The target was an MSS4-like guanine nucleotide exchange factor from Hydroidolina, or possibly one domain of that protein. Its binding site brought together a short helix, exposed strands and nearby loops, and the design began from a helical minibinder of 91 residues. All the structures and binding outcomes described here came from computation rather than measurement.

Target sequence: MAAGVVMEMNDQNIVCKICSSKILVKNTCKLLSDKKYDLPYMRGKDEQGNDLKDKVENLEKFWLVDDMFTFENVGFTKTLENIKYLICADCEVGPIGFQDLNEPSKPLYVAHSRVNYI

Starting binder sequence: MEEQFSFIKGLPPREQVEMFLFLLFQRYKQAARKDPKFADFAEVLKQAAQIAFKDREKGKKLMEIAKKYVNIAKYMAEAAQELKKLVEELQ

Folding the sequences together gives this model.
Amino acid sequence: MAAGVVMEMNDQNIVCKICSSKILVKNTCKLLSDKKYDLPYMRGKDEQGNDLKDKVENLEKFWLVDDMFTFENVGFTKTLENIKYLICADCEVGPIGFQDLNEPSKPLYVAHSRVNYI
Amino acid sequence: MEEQFSFIKGLPPREQVEMFLFLLFQRYKQAARKDPKFADFAEVLKQAAQIAFKDREKGKKLMEIAKKYVNIAKYMAEAAQELKKLVEELQ
């Protein structure tokens, strides 16, 4: 069981893909290698320019953040069905992840594939 | 703050107060990494945001004072830049 849930800390800074603003500093969050969530696509178009509005991406790898004050740079969308989506506070691109208000600790999850590493 | 955080205007009024304080905390946290003189204020903003997430009315009071601080800092920065430019022009 533990092999499917890897709790390794980030060994790189996590930054915005668009503006490179620092989102999380090294050694501040833990990787969940088998966390599944259907996250809306960022900014509505696929590689061919087709509109992705109302479509979700099936993602399975997230950084767990258990305290919102850990972030260097994060914004939140309007709460929808006890979910807040995360965005870059500087350029407002997103969603880069979500906060699940249904869970007691109200954890925050940053999608591994929607950020860059430095 | 006003143009860099345009998404705040799309939030319900109850969430705007806590988010303003939280985003201001993040800004001053980043500033404190470059200049430690901002560390104490960043900590105060963190505490203000924590209070605002629990009690919106207390958060409103804290937000008004934080806005006053930001306005004062903005005026100081503008005056410093104006002085610098005039000195350069008069040399």
């Amino acid at each position: 069981m533990a092999a499917g849930v890897v709790m390794e800390m980030n060994d790189q800074n996590i930054v915005c893909k668009i503006c490179s603003s620092k989102i999380l500093v090294k050694n501040t969050c833990k990787l969940l290698s088998d966390k599944k969530y259907d996250l809306p696509y960022m900014r509505g178009k696929d590689e061919q320019g087709n509109d992705l509005k109302d479509k979700v991406e099936n993602l399975e790898k997230f950084w767990l953040v258990d305290d919102m004050f850990t972030f260097e740079n994060v914004g939140f969308t309007k709460t929808l069905e006890n979910i807040k989506y995360l965005i870059c506070a500087d350029c407002e691109v997103g969603p880069i992840g979500f906060q699940d208000l249904n869970e007691p600790s109200k954890p925050l999850y940053v999608a591994h594939s929607r950020v860059n590493y430095i | 703050m006003e143009e860099q955080f345009s998404f705040i205007k799309g939030l319900p009024p109850r969430e705007q107060v806590e988010m303003f304080l939280f985003l201001l905390f993040q800004r001053y946290k980043q500033a404190a990494r470059k200049d430690p003189k901002f560390a104490d204020f960043a900590e105060v903003l963190k505490q203000a945001a924590q209070i605002a997430f629990k009690d919106r009315e207390k958060g409103k009071k804290l937000m008004e004072i934080a806005k006053k601080y930001v306005n004062i800092a903005k005026y100081m920065a503008e005056a410093a830049q104006e002085l610098k430019k005039l000195v350069e022009e008069l040399q």

On the target, the helix presented Met68 and Phe69, and a loop bearing Glu72 and Asn73 led into a strand running from Val74 to Phe76. The binder laid its second helix along this stretch, with Phe22 against the hydrophobic side chains and Gln26, Lys29, Gln30 and Arg33 making polar contacts. Its third helix helped cover the target's Phe69, while its N-terminal segment reached the target's Ile87, Ala89 and Glu92. Each trial mutated the parent sequence, meaning the best design up to that point.

The first trial mutated methionine 19 to tyrosine, in the binder's second helix, and was predicted to weaken binding. Methionine had rested against the target's Phe76. Tyrosine kept that contact, reached the target's Met68 and Lys84, and hydrogen bonded to its Gln99. However, the binder shifted, its Ser6 lost hold of the target's Glu92, and its Glu3 came close to that same negative charge. Accommodating the rigid ring may have cost more elsewhere than it gained locally.

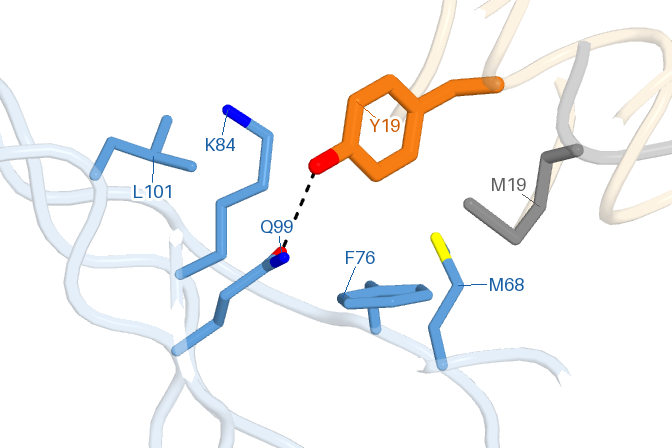
Methionine 19 to tyrosine, with the old side chain in gray, the new one in orange, and the target's Met68, Phe76, Lys84, Gln99 and Leu101 in blue. Throughout, dashed lines are the polar contacts of just the one model drawn; a bond that most other predictions lack is treated as absent in the text.

Mutating leucine 11 to serine left computed binding about the same. From the loop after the binder's first helix, leucine had leaned on the target's Thr77 and Lys78, whereas the small, polar serine only grazed Lys78. The binder's Phe7 also gave up some contact, and its Gln26 gained a hydrogen bond to the backbone of the target's Asn73. Leucine's packing at this edge appeared dispensable, but without a gain the parent sequence was retained.

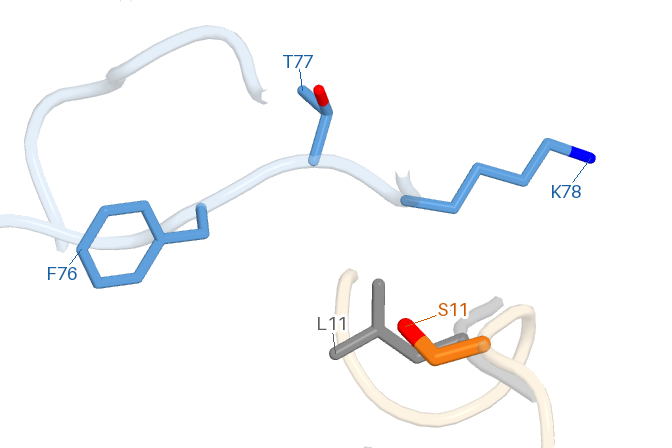
Leucine 11 to serine, beside the target's Phe76, Thr77 and Lys78.

The next trial combined phenylalanine 22 to glutamate with glutamine 30 to arginine, and computed binding went down sharply. The binder could no longer be placed reliably, so there were no new contacts to interpret. In the parent sequence, Phe22 had nestled among the target's Met68, Phe69, Val74 and Phe76, and Gln30 had hydrogen bonded to the backbone of its Glu72. Burying a carboxylate among hydrophobic groups is costly, which made Glu22 the likelier cause, though neither mutation was tested alone.

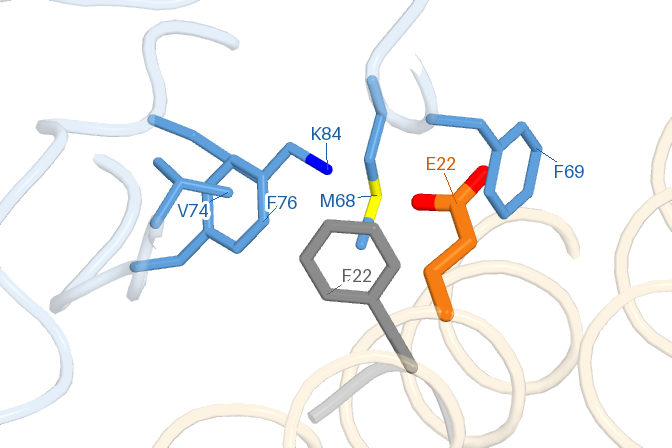
Phenylalanine 22 to glutamate, with the target's Met68, Phe69, Val74, Phe76 and Lys84.

Glutamine 26 to valine, also in the second helix, was expected to hurt binding greatly. Glutamine had lain along the target's Glu72 and Asn73 and hydrogen bonded to the backbone of Val74. Valine, shorter and without a polar side-chain group, lost that bond and scarcely reached the loop. The backbone hydrogen bonds from the binder's Ser6 and Phe7 to the target's Glu92 disappeared too. This suggested that the glutamine amide anchored the helix to the exposed target backbone.

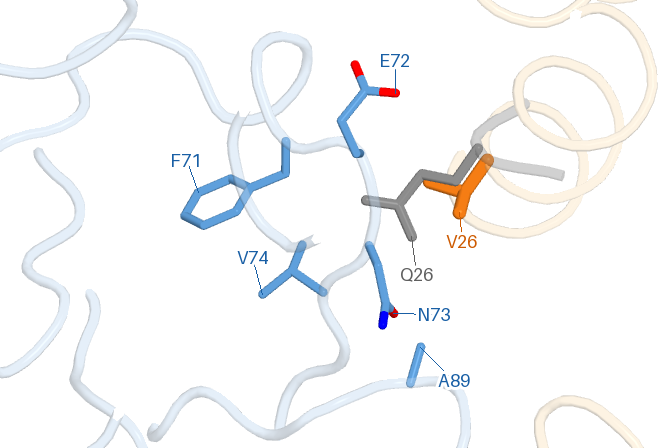
Glutamine 26 to valine, near the target's Phe71, Glu72, Asn73, Val74 and Ala89.

With phenylalanine 5 mutated to aspartate and phenylalanine 25 to leucine, the design was about level by the score. The binder's Phe5, in its N-terminal loop, had touched the target's Ala89, while aspartate made no lasting contact. Leu25 took over the old ring's contact with the target's Phe69. The binder moved, trading the Ser6 hydrogen bonds for contacts between its Phe7 and the target's Phe76 and Thr77. Neither replaced ring seemed essential in this combination, and the parent sequence stayed.

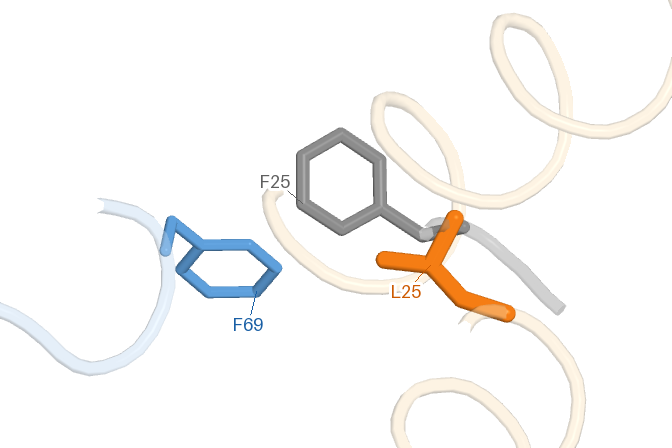
Phenylalanine 25 to leucine, next to the target's Phe69.

Leucine 11 to methionine, together with phenylalanine 25 to leucine, was predicted to weaken binding severely. The binder settled differently, with Met11 away from the target's Thr77 and Lys78 and just brushing Lys84, and Leu25 hardly meeting the target's Phe69. The binder's Ser6 again lost its bonds to the target's Glu92. Since serine at position 11 and leucine at position 25 had each appeared in a tolerated design, methionine or the pairing may have been responsible. The contacts did not settle which.

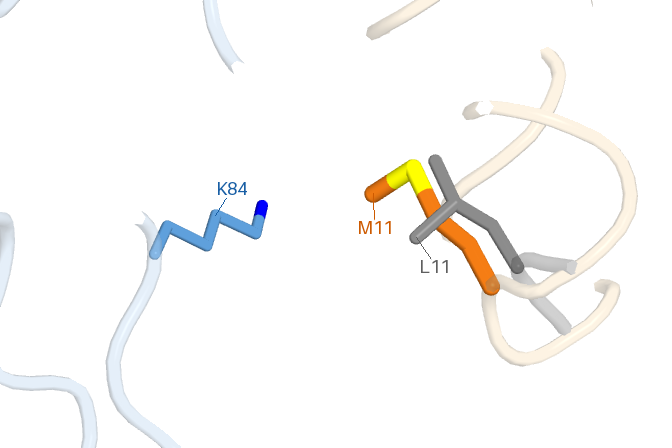
Leucine 11 to methionine, with the old binder laid onto the new pose and the target's Lys84 shown.

When leucine 11 was mutated to valine and lysine 29 to arginine, computed binding went down. Val11 made no persistent contact with the target. Lys29, in the second helix, had formed a salt bridge with the target's Glu72 while hydrogen bonding to the backbone of Phe69, Thr70 and Phe71. Arginine preserved all of this except the Thr70 bond, and the binder shifted. Lysine's compact ammonium group may have fitted that cluster of carbonyls better than a flat guanidinium, but the effect could not be separated from that of Val11.

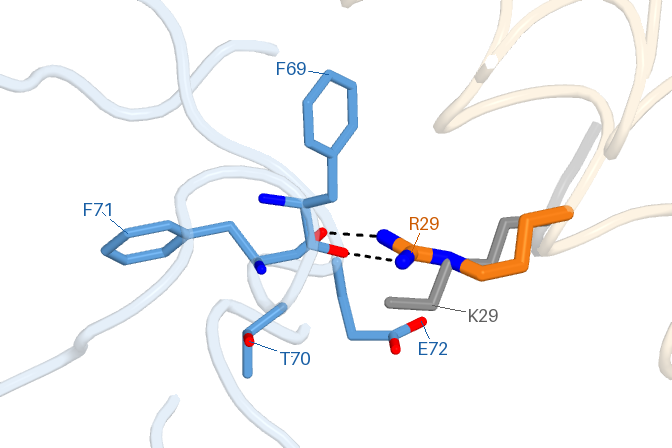
Lysine 29 to arginine, with the target's Phe69, Thr70, Phe71 and Glu72.

Phenylalanine 5 to tryptophan was inferior by the score. The larger ring lost the contact with the target's Ala89 and found no stable replacement. The binder repositioned, and its Met1 backbone bonded to the target's Glu92 in place of Ser6, while its Glu3 approached that acid. The design carrying Asp5 had also lost Ala89 without a net penalty, so the particular rearrangement around tryptophan seemed a likelier cause than the missing contact.

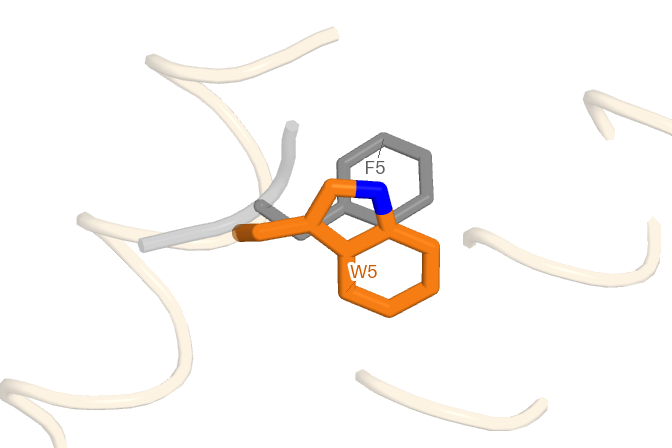
Phenylalanine 5 to tryptophan, with the old binder laid onto the new pose and no target residue close enough to be drawn.

Methionine 19 to glutamine was predicted to strengthen binding. Glutamine still lay against the target's Phe76 and now also hydrogen bonded to its backbone, while the binder's Gln26 added a bond to the backbone of the target's Asn73. Glutamine resembles methionine in length and flexibility, so it probably supplied a polar partner for the strand without the displacement seen with tyrosine. This design became the parent sequence.

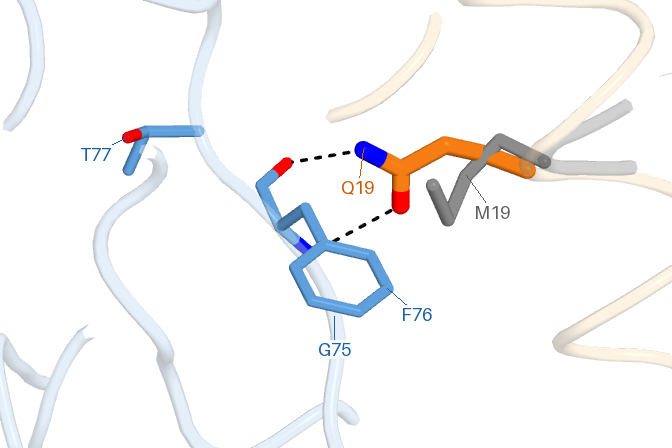
Methionine 19 to glutamine, alongside the target's Gly75, Phe76 and Thr77.

On that background, phenylalanine 7 to leucine was expected to hurt binding. In the binder's first helix, Phe7 had covered the target's Gly75, Ile87 and Glu92, with a backbone hydrogen bond to the last. Leucine maintained none of these contacts, and the binder's Leu11 came away from the target's Lys78. Glycine leaves an open patch on a strand, which a broad, flat ring presumably covered better than a smaller, branched side chain.

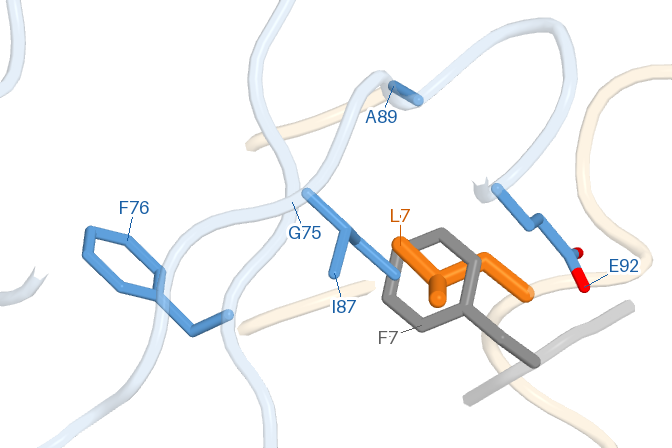
Phenylalanine 7 to leucine, with the target's Gly75, Phe76, Ile87, Ala89 and Glu92.

Pairing glutamine 26 to asparagine with alanine 49 to asparagine lowered computed binding. Asn26 touched only the target's Glu72, having lost the backbone hydrogen bonds to Asn73 and Val74. Asn49, in the third helix, met the target's Phe69 as alanine had, but the binder's Lys29 lost its bond to the target's Thr70, and its Phe53 left the target's Met68. Together with the valine result, this suggested that position 26 needed length as well as an amide, although Asn49 may have shared the cost.

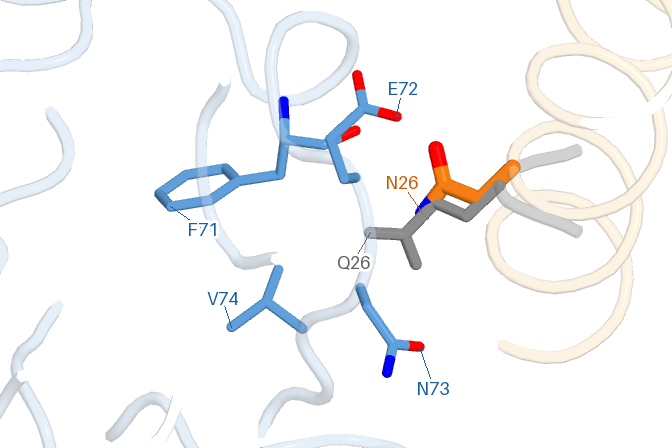
Glutamine 26 to asparagine, facing the target's Phe71, Glu72, Asn73 and Val74.

Arginine 56 to tyrosine, in the binder's fourth helix, was superior by the score. Neither side chain held a contact with the target, and the only interface change was the loss of the backbone hydrogen bond from the binder's Phe7 to the target's Glu92. The contacts therefore did not explain the gain, which might have arisen within the binder itself. Tyr56 joined Gln19 in the parent sequence.

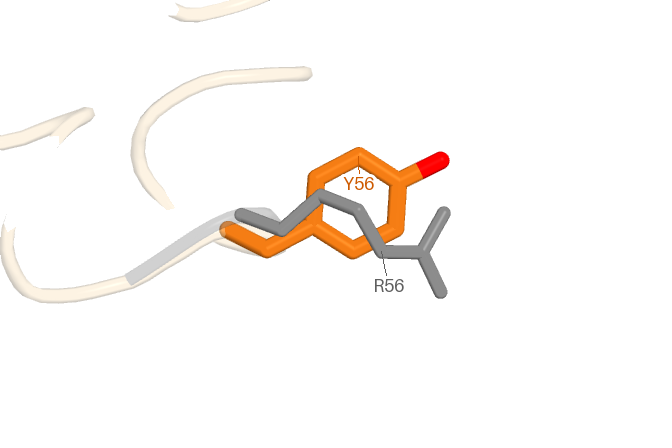
Arginine 56 to tyrosine, with no target residue close enough to be drawn.

Phenylalanine 7 to tyrosine, combined with glutamine 19 to isoleucine, was predicted to weaken binding. Tyr7 kept the old ring's contacts and gained hydrogen bonds, including one to the backbone of the target's Phe76. Ile19 still touched Phe76 but could not bond to its backbone, and the binder's Gln26 lost its bond to the target's Asn73. The features gained with Gln19 were thus undone, and tyrosine apparently did not compensate. Its effect alone remained unknown.

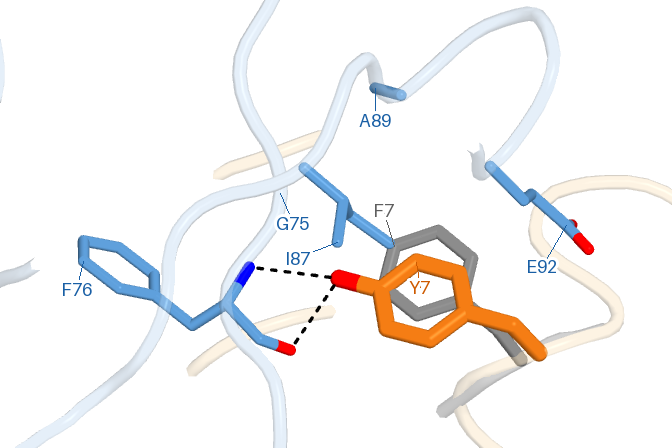
Phenylalanine 7 to tyrosine, with the target's Gly75, Phe76, Ile87, Ala89 and Glu92.

The binder's methionine 63 was then mutated to tyrosine and its alanine 77 to proline, and computed binding went up. These positions, in the fourth and fifth helices, made no sustained target contact before or after, so the interface offered no explanation. Proline usually disrupts a helix, and the pair may have altered the binder's own shape, but neither mutation could be credited separately. Both were carried into the parent sequence.

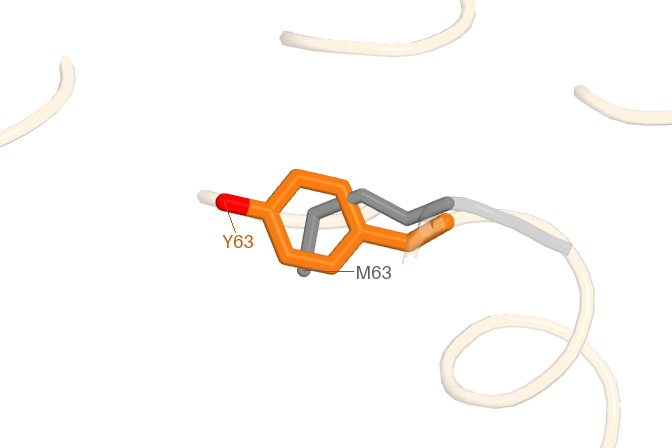
Methionine 63 to tyrosine, with no target residue near enough to appear.

Glutamine 30 to isoleucine made little difference to predicted binding. The hydrogen bond to the backbone of the target's Glu72 was lost, leaving only a glancing contact. This bond evidently mattered little, perhaps because the binder's Lys29 and Arg33 already held that glutamate. The parent sequence kept its glutamine.

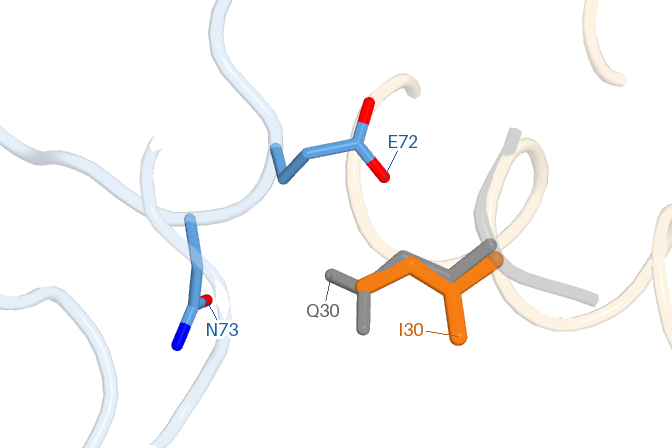
Glutamine 30 to isoleucine, beside the target's Glu72 and Asn73.

Leucine 23 to threonine, in the second helix, was expected to hurt binding. Leucine had only skimmed the target's Val74, Gly75 and Ala89, and threonine lost even that, although the binder's Phe7 and Leu11 picked up contacts. Such a light touch explained the result only in part. Leucine may have shielded neighboring hydrogen bonds from water, or supported the helix better than the beta-branched threonine.

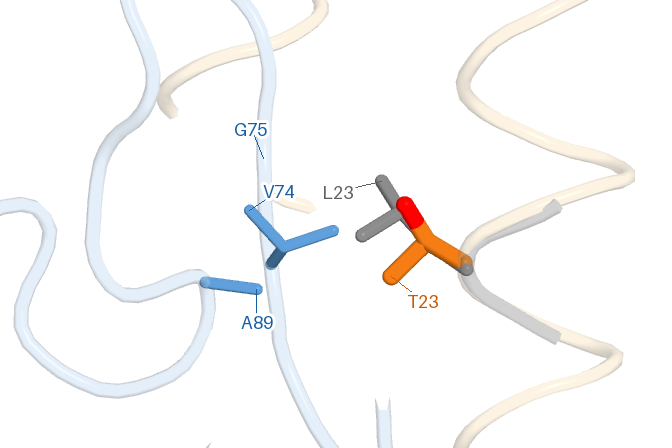
Leucine 23 to threonine, near the target's Val74, Gly75 and Ala89.

The best design overall carried methionine 19 to glutamine, arginine 56 to tyrosine, methionine 63 to tyrosine and alanine 77 to proline. It was far superior to the starting binder by the score, and its interface was predicted with confidence.

Final binder sequence: MEEQFSFIKGLPPREQVEQFLFLLFQRYKQAARKDPKFADFAEVLKQAAQIAFKDYEKGKKLYEIAKKYVNIAKYMPEAAQELKKLVEELQ

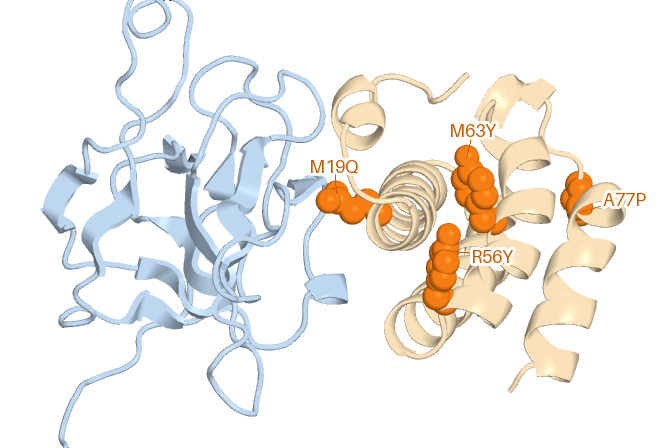
The final complex, with the target in pale blue, the binder in pale orange, and the side chains that differ from the start as orange spheres.

The predictions favored a binder that covered the target's hydrophobic surface while hydrogen bonding to the backbone beside it. The binder's Phe22 sat against the target's Met68, Phe69, Val74 and Phe76, supported by Phe25 and the third helix. An aromatic ring at binder position 7 suited the patch at the target's Gly75 and Ile87, and leucine was preferred to threonine at position 23. Long, flexible glutamines at binder positions 19 and 26 reached the target backbone at Phe76 and at Asn73 and Val74. The binder's Lys29 engaged the target backbone from Phe69 to Phe71 and, with Arg33, paired with its Glu72, while the binder's Arg27 met the target's Asp90.

The predictions argued against shortening binder position 26 or removing its amide, against leucine at 7, tyrosine at 19 or tryptophan at 5, and, less directly, against a charge at 22. Binder positions 11 and 30 tolerated serine and isoleucine respectively, though other substitutions there appeared in inferior pairs. The favored mutations at binder positions 56, 63 and 77 lay outside the interface and implied no particular chemical preference on the target's part.